A lysine on a loop of the target, UPF0125 protein CUN60_07530, stood out in the starting complex: the antibody's CDR-L3 held it with both backbone hydrogen bonds and a salt bridge. Every structure and outcome described here was computed, and none was measured.

Target sequence: MELIEIEVAFATPLLQKIIKLTVPTNTKITEAIQLSGIEKYFPGYELTNMPVGIFGKRQFETENYTLKAGDRIEIYRPLSKTPNQKRLERAKNK

Starting antibody Fv: VH: QVQLVQSGAEVKKPGASVKVSCKAFGYTFTDHNIHWVRQAPGQGLEWVGWIDPFMNLPNYAQKFQGRVTMTRDTSISTAYMELSRLRSDDTAVYYCARSVDDYQSLDIWGQGTMVTVSS VL: DIQMTQSPSSVSASVGDRVTIACRASESVRNYLNWYQQRPGKAPQLLIYAADNLESGVPSRFSGSGSGTDFTLTINSLQPEDFATYYCQQGYGRYDTFGGGTKLEIK

In silico complex, binder last:
Amino acid sequence: MELIEIEVAFATPLLQKIIKLTVPTNTKITEAIQLSGIEKYFPGYELTNMPVGIFGKRQFETENYTLKAGDRIEIYRPLSKTPNQKRLERAKNK
Amino acid sequence: QVQLVQSGAEVKKPGASVKVSCKAFGYTFTDHNIHWVRQAPGQGLEWVGWIDPFMNLPNYAQKFQGRVTMTRDTSISTAYMELSRLRSDDTAVYYCARSVDDYQSLDIWGQGTMVTVSS
Amino acid sequence: DIQMTQSPSSVSASVGDRVTIACRASESVRNYLNWYQQRPGKAPQLLIYAADNLESGVPSRFSGSGSGTDFTLTINSLQPEDFATYYCQQGYGRYDTFGGGTKLEIK
């Protein structure tokens, strides 16, 4: 089974963590988050249920994403506004 | 009112490092990525990378991996780009710019910082 | 990296002309394509985002179209202030990339 090296990252105002790990090529984003053990550093957060991105690019269909070697999974705290709401505010004079 | 203000021009010798600053005004600094884009004299735009200022996570263009470091100080709403082991072909104007959406559209640009590398 | 190829590299045109600038991506970027105008000695300015949306304050003579790999910026009824260099940029891939630029000159 081919293995790839990836990172999982999460931050709060008080603590930032990046966990490097090696996973099989067919590993899903949610599985990678669980395998990383990053949740133990952030009690009170259910990180597998939170929004994610790959190098800042938000992933809405995580089950369909194929991890690549070198990917960094970024877990986001929920935004006060969705991406749609941010675009609408930006374009409100159109 | 929303603007990015960059540090002044720099003259450096080959082998040195340069650190350019970019201070944000008029918006919540941690809500938007800060991109760095350079332009050599008479040439086009070249993306160097960006930083997520909330998560403190950079994403560097492959060409600059290992030579560039992007950081920020949220207490003063300032992003930084440091480029090491400078050479003459790093001579360029370096811009910071904020992205406002998932498309990575860059709606506000700093005024640019000229970095000249010469012996 | 997703390479962006702009054509033409330069164009000469008269005030009042229609000018079309093309941008081709080496692989699909969906509609994650943005256009910028840069006047000499100035920072770039956003014109078009997400292929075909005008940025606030941009004149309606500018329009964008396309999706996937092929994109077009059109300037209808060229004005003197439109003489500048135009860049496309994709925000889809892991690394953002710019096209090589198109310099628009007055005849």

That lysine was Lys57. Elsewhere, CDR-H2 lay against the target's strands, while CDR-H3 and CDR-L2 faced a basic helix. Antibody residues are marked HC (heavy chain) or LC (light chain) and numbered sequentially along each chain; unmarked residues belong to the target. Each design was built from and compared with the reference, the best variant up to that point.

The first design carried HC p.Asp102Thr, replacing a CDR-H3 aspartate that rested against Pro83. The modelled interaction became much weaker. No reliable binding arrangement emerged, though losing a negative charge beside the basic helix was a plausible cause.

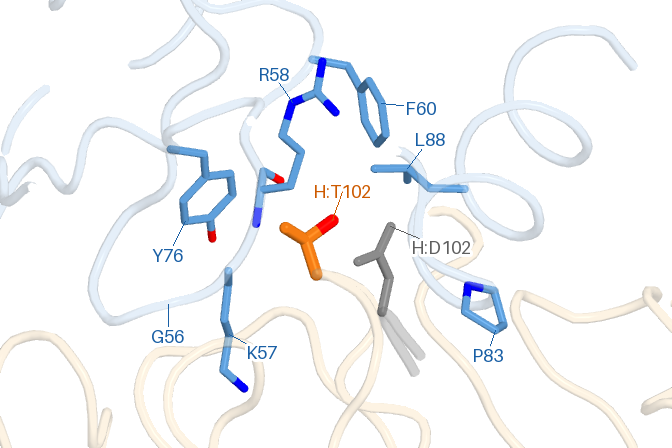
HC p.Asp102Thr near target Pro83, with the old side chain gray, the new one orange and target residues blue. Here and below, any dashes link polar atoms that lie close in one sampled model; the text follows the consensus of the predictions, so the two can differ.

Next came HC p.Met55Gln/p.Leu57Tyr with LC p.Asn53Asp. In CDR-H2, the methionine had touched Phe10, Glu74 and Tyr76, and the leucine Ala9, Ile18, Arg72 and Glu74; the CDR-L2 asparagine had no consistent partner. The predicted effect was strongly negative, and the antibody could not be placed with confidence. Added polarity or bulk may have spoiled the fit against the strands, but no single substitution could be blamed.

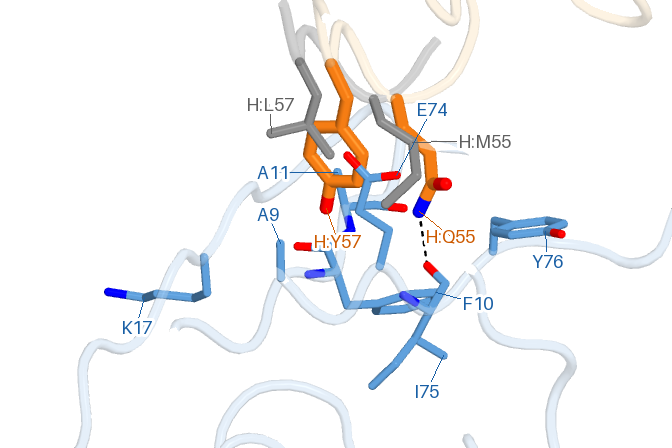
HC p.Met55Gln/p.Leu57Tyr beside target Ala9, Phe10, Glu74 and Tyr76.

LC p.Gly93Ser altered a CDR-L3 glycine whose backbone hydrogen-bonded to Lys57. This was a far poorer predicted binder, with no dependable pose. Glycine allows unusual backbone angles, so serine may have strained the loop in this sequence context.

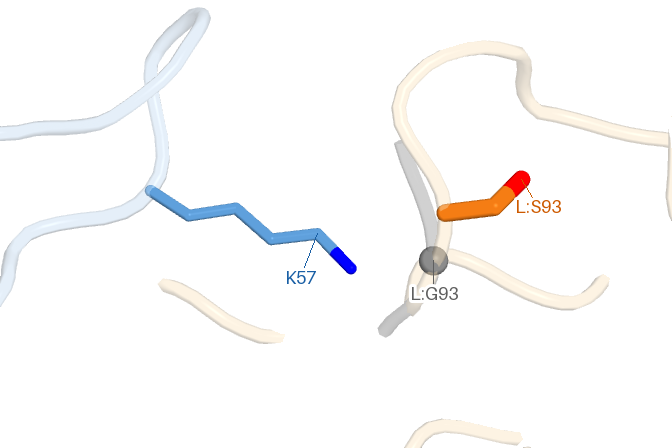
LC p.Gly93Ser beside target Lys57.

One position earlier, LC p.Tyr92Met replaced a tyrosine that only grazed Lys57. The substitution was expected to hurt greatly and left the complex ill-defined. So slight a contact did not explain the loss; perhaps the ring supported the loop's shape.

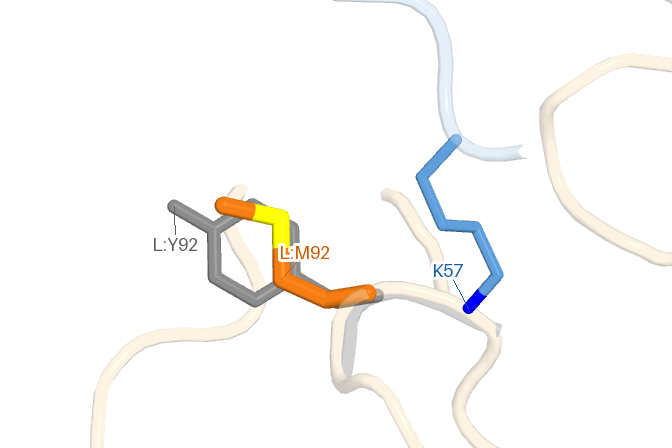
LC p.Tyr92Met near target Lys57.

Another design combined HC p.His32Tyr/p.Pro58Thr with LC p.Gly93Ser. The CDR-H1 histidine lacked a steady contact, while the CDR-H2 proline and the glycine made backbone hydrogen bonds to Arg72 and Lys57, respectively. The modelled interaction got stronger, and this became the reference.

Both bonds persisted, HC Tyr32 found no regular partner, and HC Met55 lost touch with Glu74, so the contacts did not account for the gain. The heavy-chain substitutions apparently offset the serine's earlier cost, a reminder that an effect can depend on the surrounding sequence.

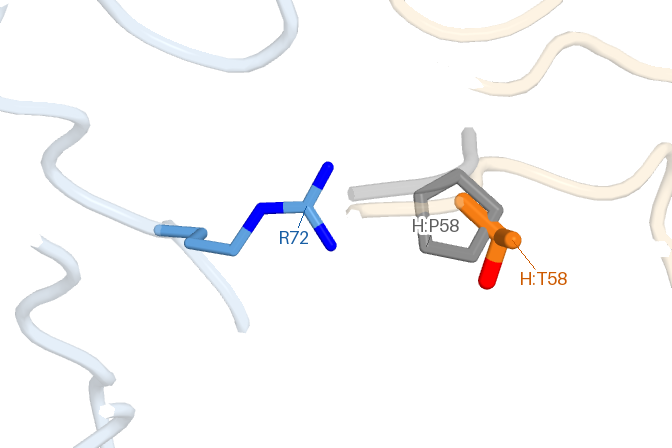
HC p.Pro58Thr beside target Arg72.

HC p.Ser105Glu changed a CDR-H3 serine that had no lasting contact with the target. The predicted effect was positive, and the substitution was carried forward. The glutamate formed salt bridges with Arg87 and Arg90 and leaned against the latter, while HC Val100 reached Pro83 and HC Asp101 engaged Arg58. A longer, acidic side chain probably suited the helix by bringing opposite charges within reach.

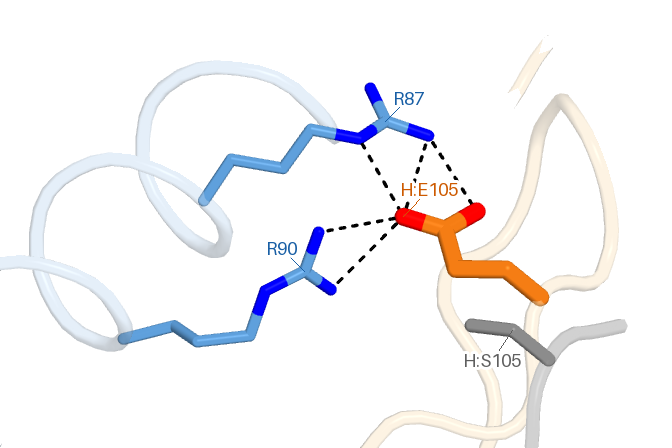
HC p.Ser105Glu with target Arg87 and Arg90.

HC p.Phe54Gln/p.Val100Gln/p.Asp102Gln spanned two loops. The CDR-H2 phenylalanine had covered Ala11, Thr12, Pro13 and Arg77; in CDR-H3, the valine touched Pro83 and Arg87, and the aspartate touched Pro83 and paired with Arg87. The modelled interaction weakened sharply, leaving no trustworthy pose. Glutamine supplies neither a hydrophobic face nor a charge, so any of these losses could have contributed.

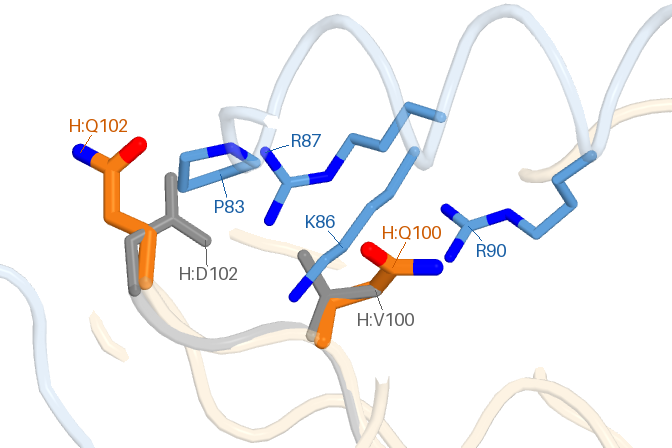
HC p.Val100Gln/p.Asp102Gln laid onto the reference pose, near target Pro83, Lys86, Arg87 and Arg90.

In HC p.Met55Tyr/p.Asn59Ile/p.Gln104Glu, the outgoing methionine had contacted Ala9, Phe10, Ala11, Glu74 and Tyr76. The CDR-H2 asparagine lay against Phe55, and the CDR-H3 glutamine touched Lys57 and hydrogen-bonded to the Gly56 backbone. The design was a much poorer predicted binder.

The tyrosine kept Tyr76 and bonded to the Arg77 backbone, the isoleucine kept Phe55, and the glutamate kept only Lys57. The antibody shifted, gaining contacts at Phe60 and Glu61 but drawing HC Trp50 off Phe55 and HC Leu57 off Ala9 and Ile18. The lost hydrophobic packing likely outweighed the additions.

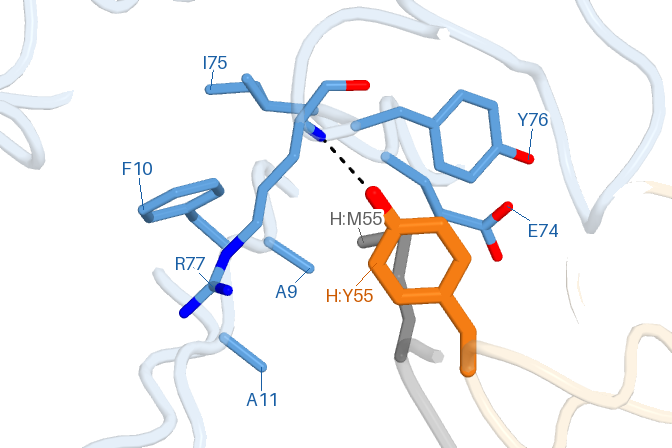
HC p.Met55Tyr among target Phe10, Glu74, Tyr76 and Arg77.

HC p.Asp102Glu lengthened the acid that met Pro83 and Arg87. The predicted effect was neutral, and the reference stayed. Glutamate preserved both the packing and the salt bridge. Set beside the earlier threonine, this suggested that charge mattered more here than exact length.

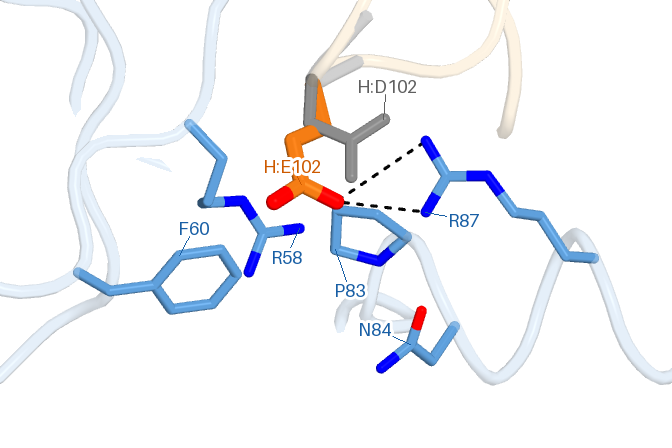
HC p.Asp102Glu near target Pro83 and Arg87.

In CDR-H1, HC p.Asn33Arg replaced an asparagine that scarcely reached Gly56. The substitution was expected to help, and the design became the reference. Arginine lay against Gly56 and hydrogen-bonded to its backbone, although HC Met55 let go of Ala9 and HC Asp101 of Arg58. Glycine leaves its backbone accessible, which probably favored a long hydrogen-bond donor.

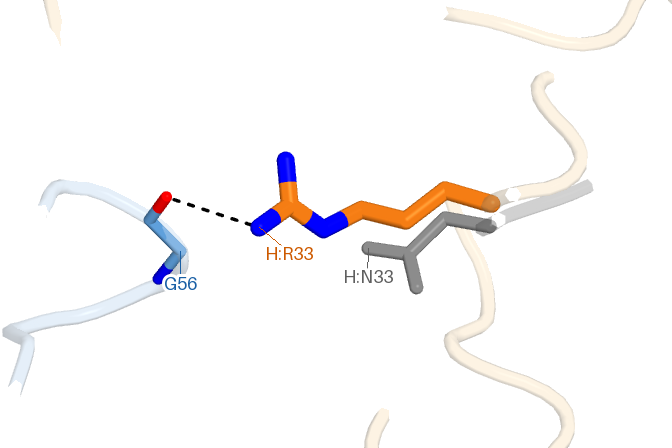
HC p.Asn33Arg beside target Gly56.

HC p.Asp52Asn/p.Glu105Asp was then paired with LC p.Gly91Ser. The CDR-H2 aspartate had no stable partner, the glutamate bridged Arg87 and Arg90, and the CDR-L3 glycine's backbone bonded to Lys57. The modelled interaction got weaker. HC Asn52 remained unengaged, and those bridges and the backbone bond survived, but HC Asp105 no longer nestled against Arg90, and neighboring CDR-H3 contacts were reshuffled. The shorter acid may have fitted less well, though it was not tested alone.

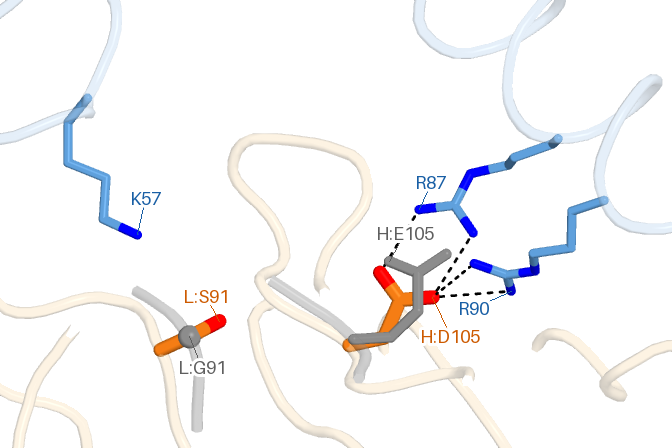
HC p.Glu105Asp and LC p.Gly91Ser with target Lys57, Arg87 and Arg90.

HC p.Gln104Tyr exchanged a glutamine that by now only brushed Lys57. Predicted binding was about the same, and the substitution was not kept. Tyrosine pressed against Lys57 and hydrogen-bonded to the Gly56 and Arg58 backbones, and LC Asp96 gained a salt bridge to Lys57. However, CDR-H3 gave up packing on Arg87 and Arg90, so gains and losses may have cancelled.

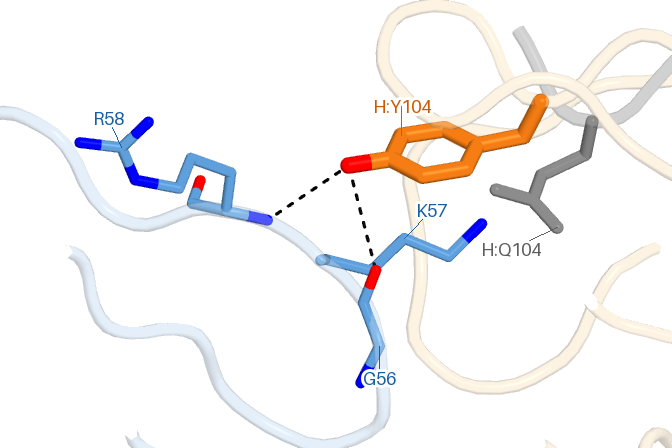
HC p.Gln104Tyr alongside target Gly56, Lys57 and Arg58.

LC p.Gly91Ser, at the glycine bonded to Lys57, was next tried by itself. The modelled interaction hardly changed, and the reference stood. Serine retained the bond, which needed only backbone atoms. This pointed toward the heavy-chain pair as the likelier cause of the earlier combination's loss.

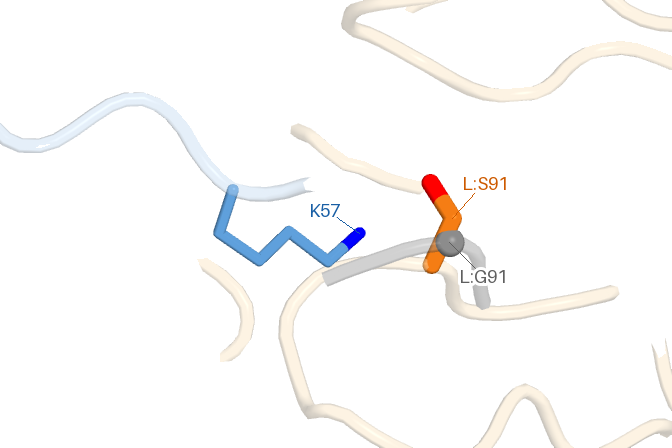
LC p.Gly91Ser beside target Lys57.

The following design joined HC p.Arg33Asp/p.Leu57Phe to LC p.Ser56Gly. The arginine had held Gly56, and the leucine contacted Ala9, Ile18, Arg72 and Glu74. The CDR-L2 serine touched Ala91 and bonded through its backbone to Lys94. The predicted effect was negative.

Aspartate barely reached Gly56, phenylalanine traded Ile18 and Arg72 for Phe10 and Tyr76, and glycine kept only the Lys94 bond. HC Phe54 also slid from Ala11, Thr12 and Pro13 toward Leu79. The missing Gly56 bond and the rearranged packing were both plausible causes.

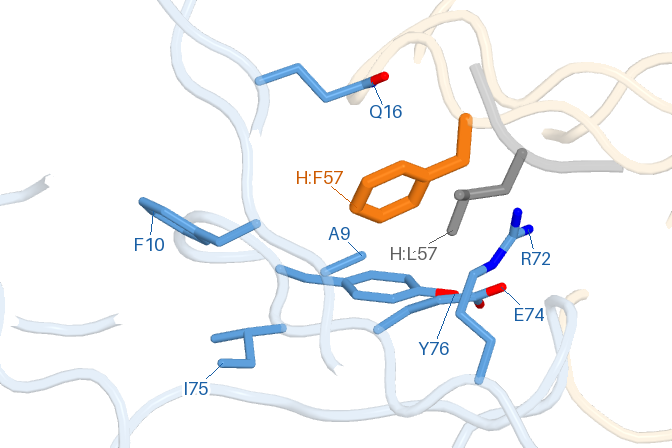
HC p.Leu57Phe among target Ala9, Phe10, Arg72, Glu74 and Tyr76.

HC p.Trp50Leu replaced the CDR-H2 tryptophan lying over Phe55 and Gly56. It gave a poorer predicted binder. Leucine merely skimmed both residues, suggesting that hydrophobicity could not make up for the indole's broad surface.

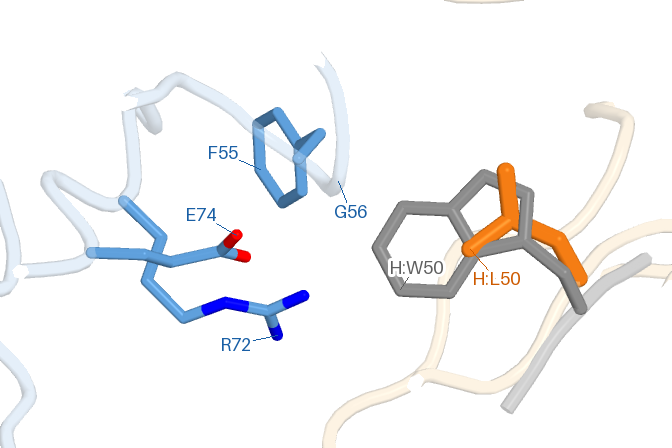
HC p.Trp50Leu near target Phe55 and Gly56.

HC p.Asp101Lys changed a CDR-H3 aspartate that formed a salt bridge with Lys86. The substitution was expected to hurt severely. The new lysine made only glancing contact with Leu79, HC Glu105 lost its hold on Arg90, and LC Glu55 stopped packing there. Repulsion from the basic helix probably disturbed more than the substituted position.

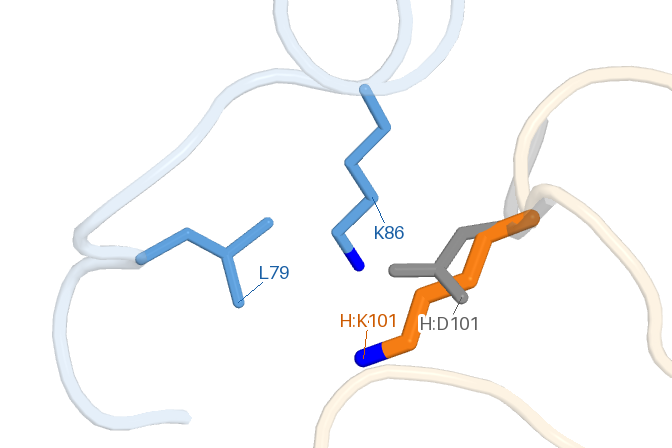
HC p.Asp101Lys with target Leu79 and Lys86.

The best design overall carried HC p.His32Tyr/p.Asn33Arg/p.Pro58Thr/p.Ser105Glu and LC p.Gly93Ser. It was a far better predicted binder than the start, with a confidently modelled interface.

Final antibody Fv: VH: QVQLVQSGAEVKKPGASVKVSCKAFGYTFTDYRIHWVRQAPGQGLEWVGWIDPFMNLTNYAQKFQGRVTMTRDTSISTAYMELSRLRSDDTAVYYCARSVDDYQELDIWGQGTMVTVSS VL: DIQMTQSPSSVSASVGDRVTIACRASESVRNYLNWYQQRPGKAPQLLIYAADNLESGVPSRFSGSGSGTDFTLTINSLQPEDFATYYCQQGYSRYDTFGGGTKLEIK

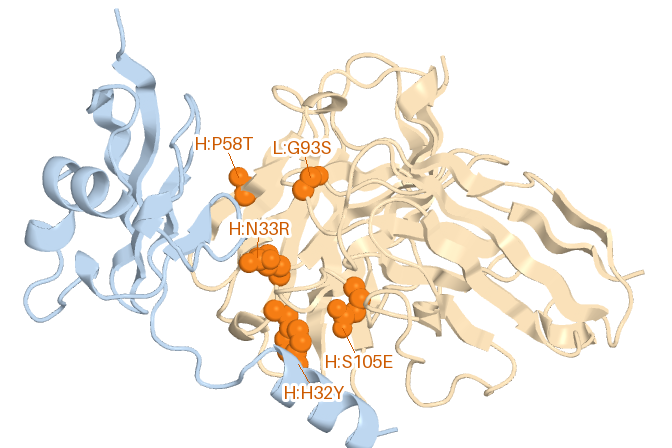
The whole final complex, with the target pale blue, the antibody pale orange and side chains that differ from the start as orange spheres.

Against this target, the predictions favored acids facing the basic helix: HC Asp101 at Lys86, either acid at HC position 102 for Arg87, and HC Glu105 across Arg87 and Arg90, joined at Arg90 by HC Asp107 and LC Glu55. Over the strands, they favored keeping the hydrophobic HC Phe54, HC Met55 and HC Leu57, although these were varied only in combinations. The loop from Phe55 to Lys57 was best served by a broad aromatic at HC position 50, a long hydrogen-bond donor at HC position 33, and a CDR-L3 that retained LC Tyr92 and offered its backbone to Lys57. The predictions argued against removing or reversing the CDR-H3 charges, shrinking HC Trp50, or making the residues over the strands more polar or bulkier.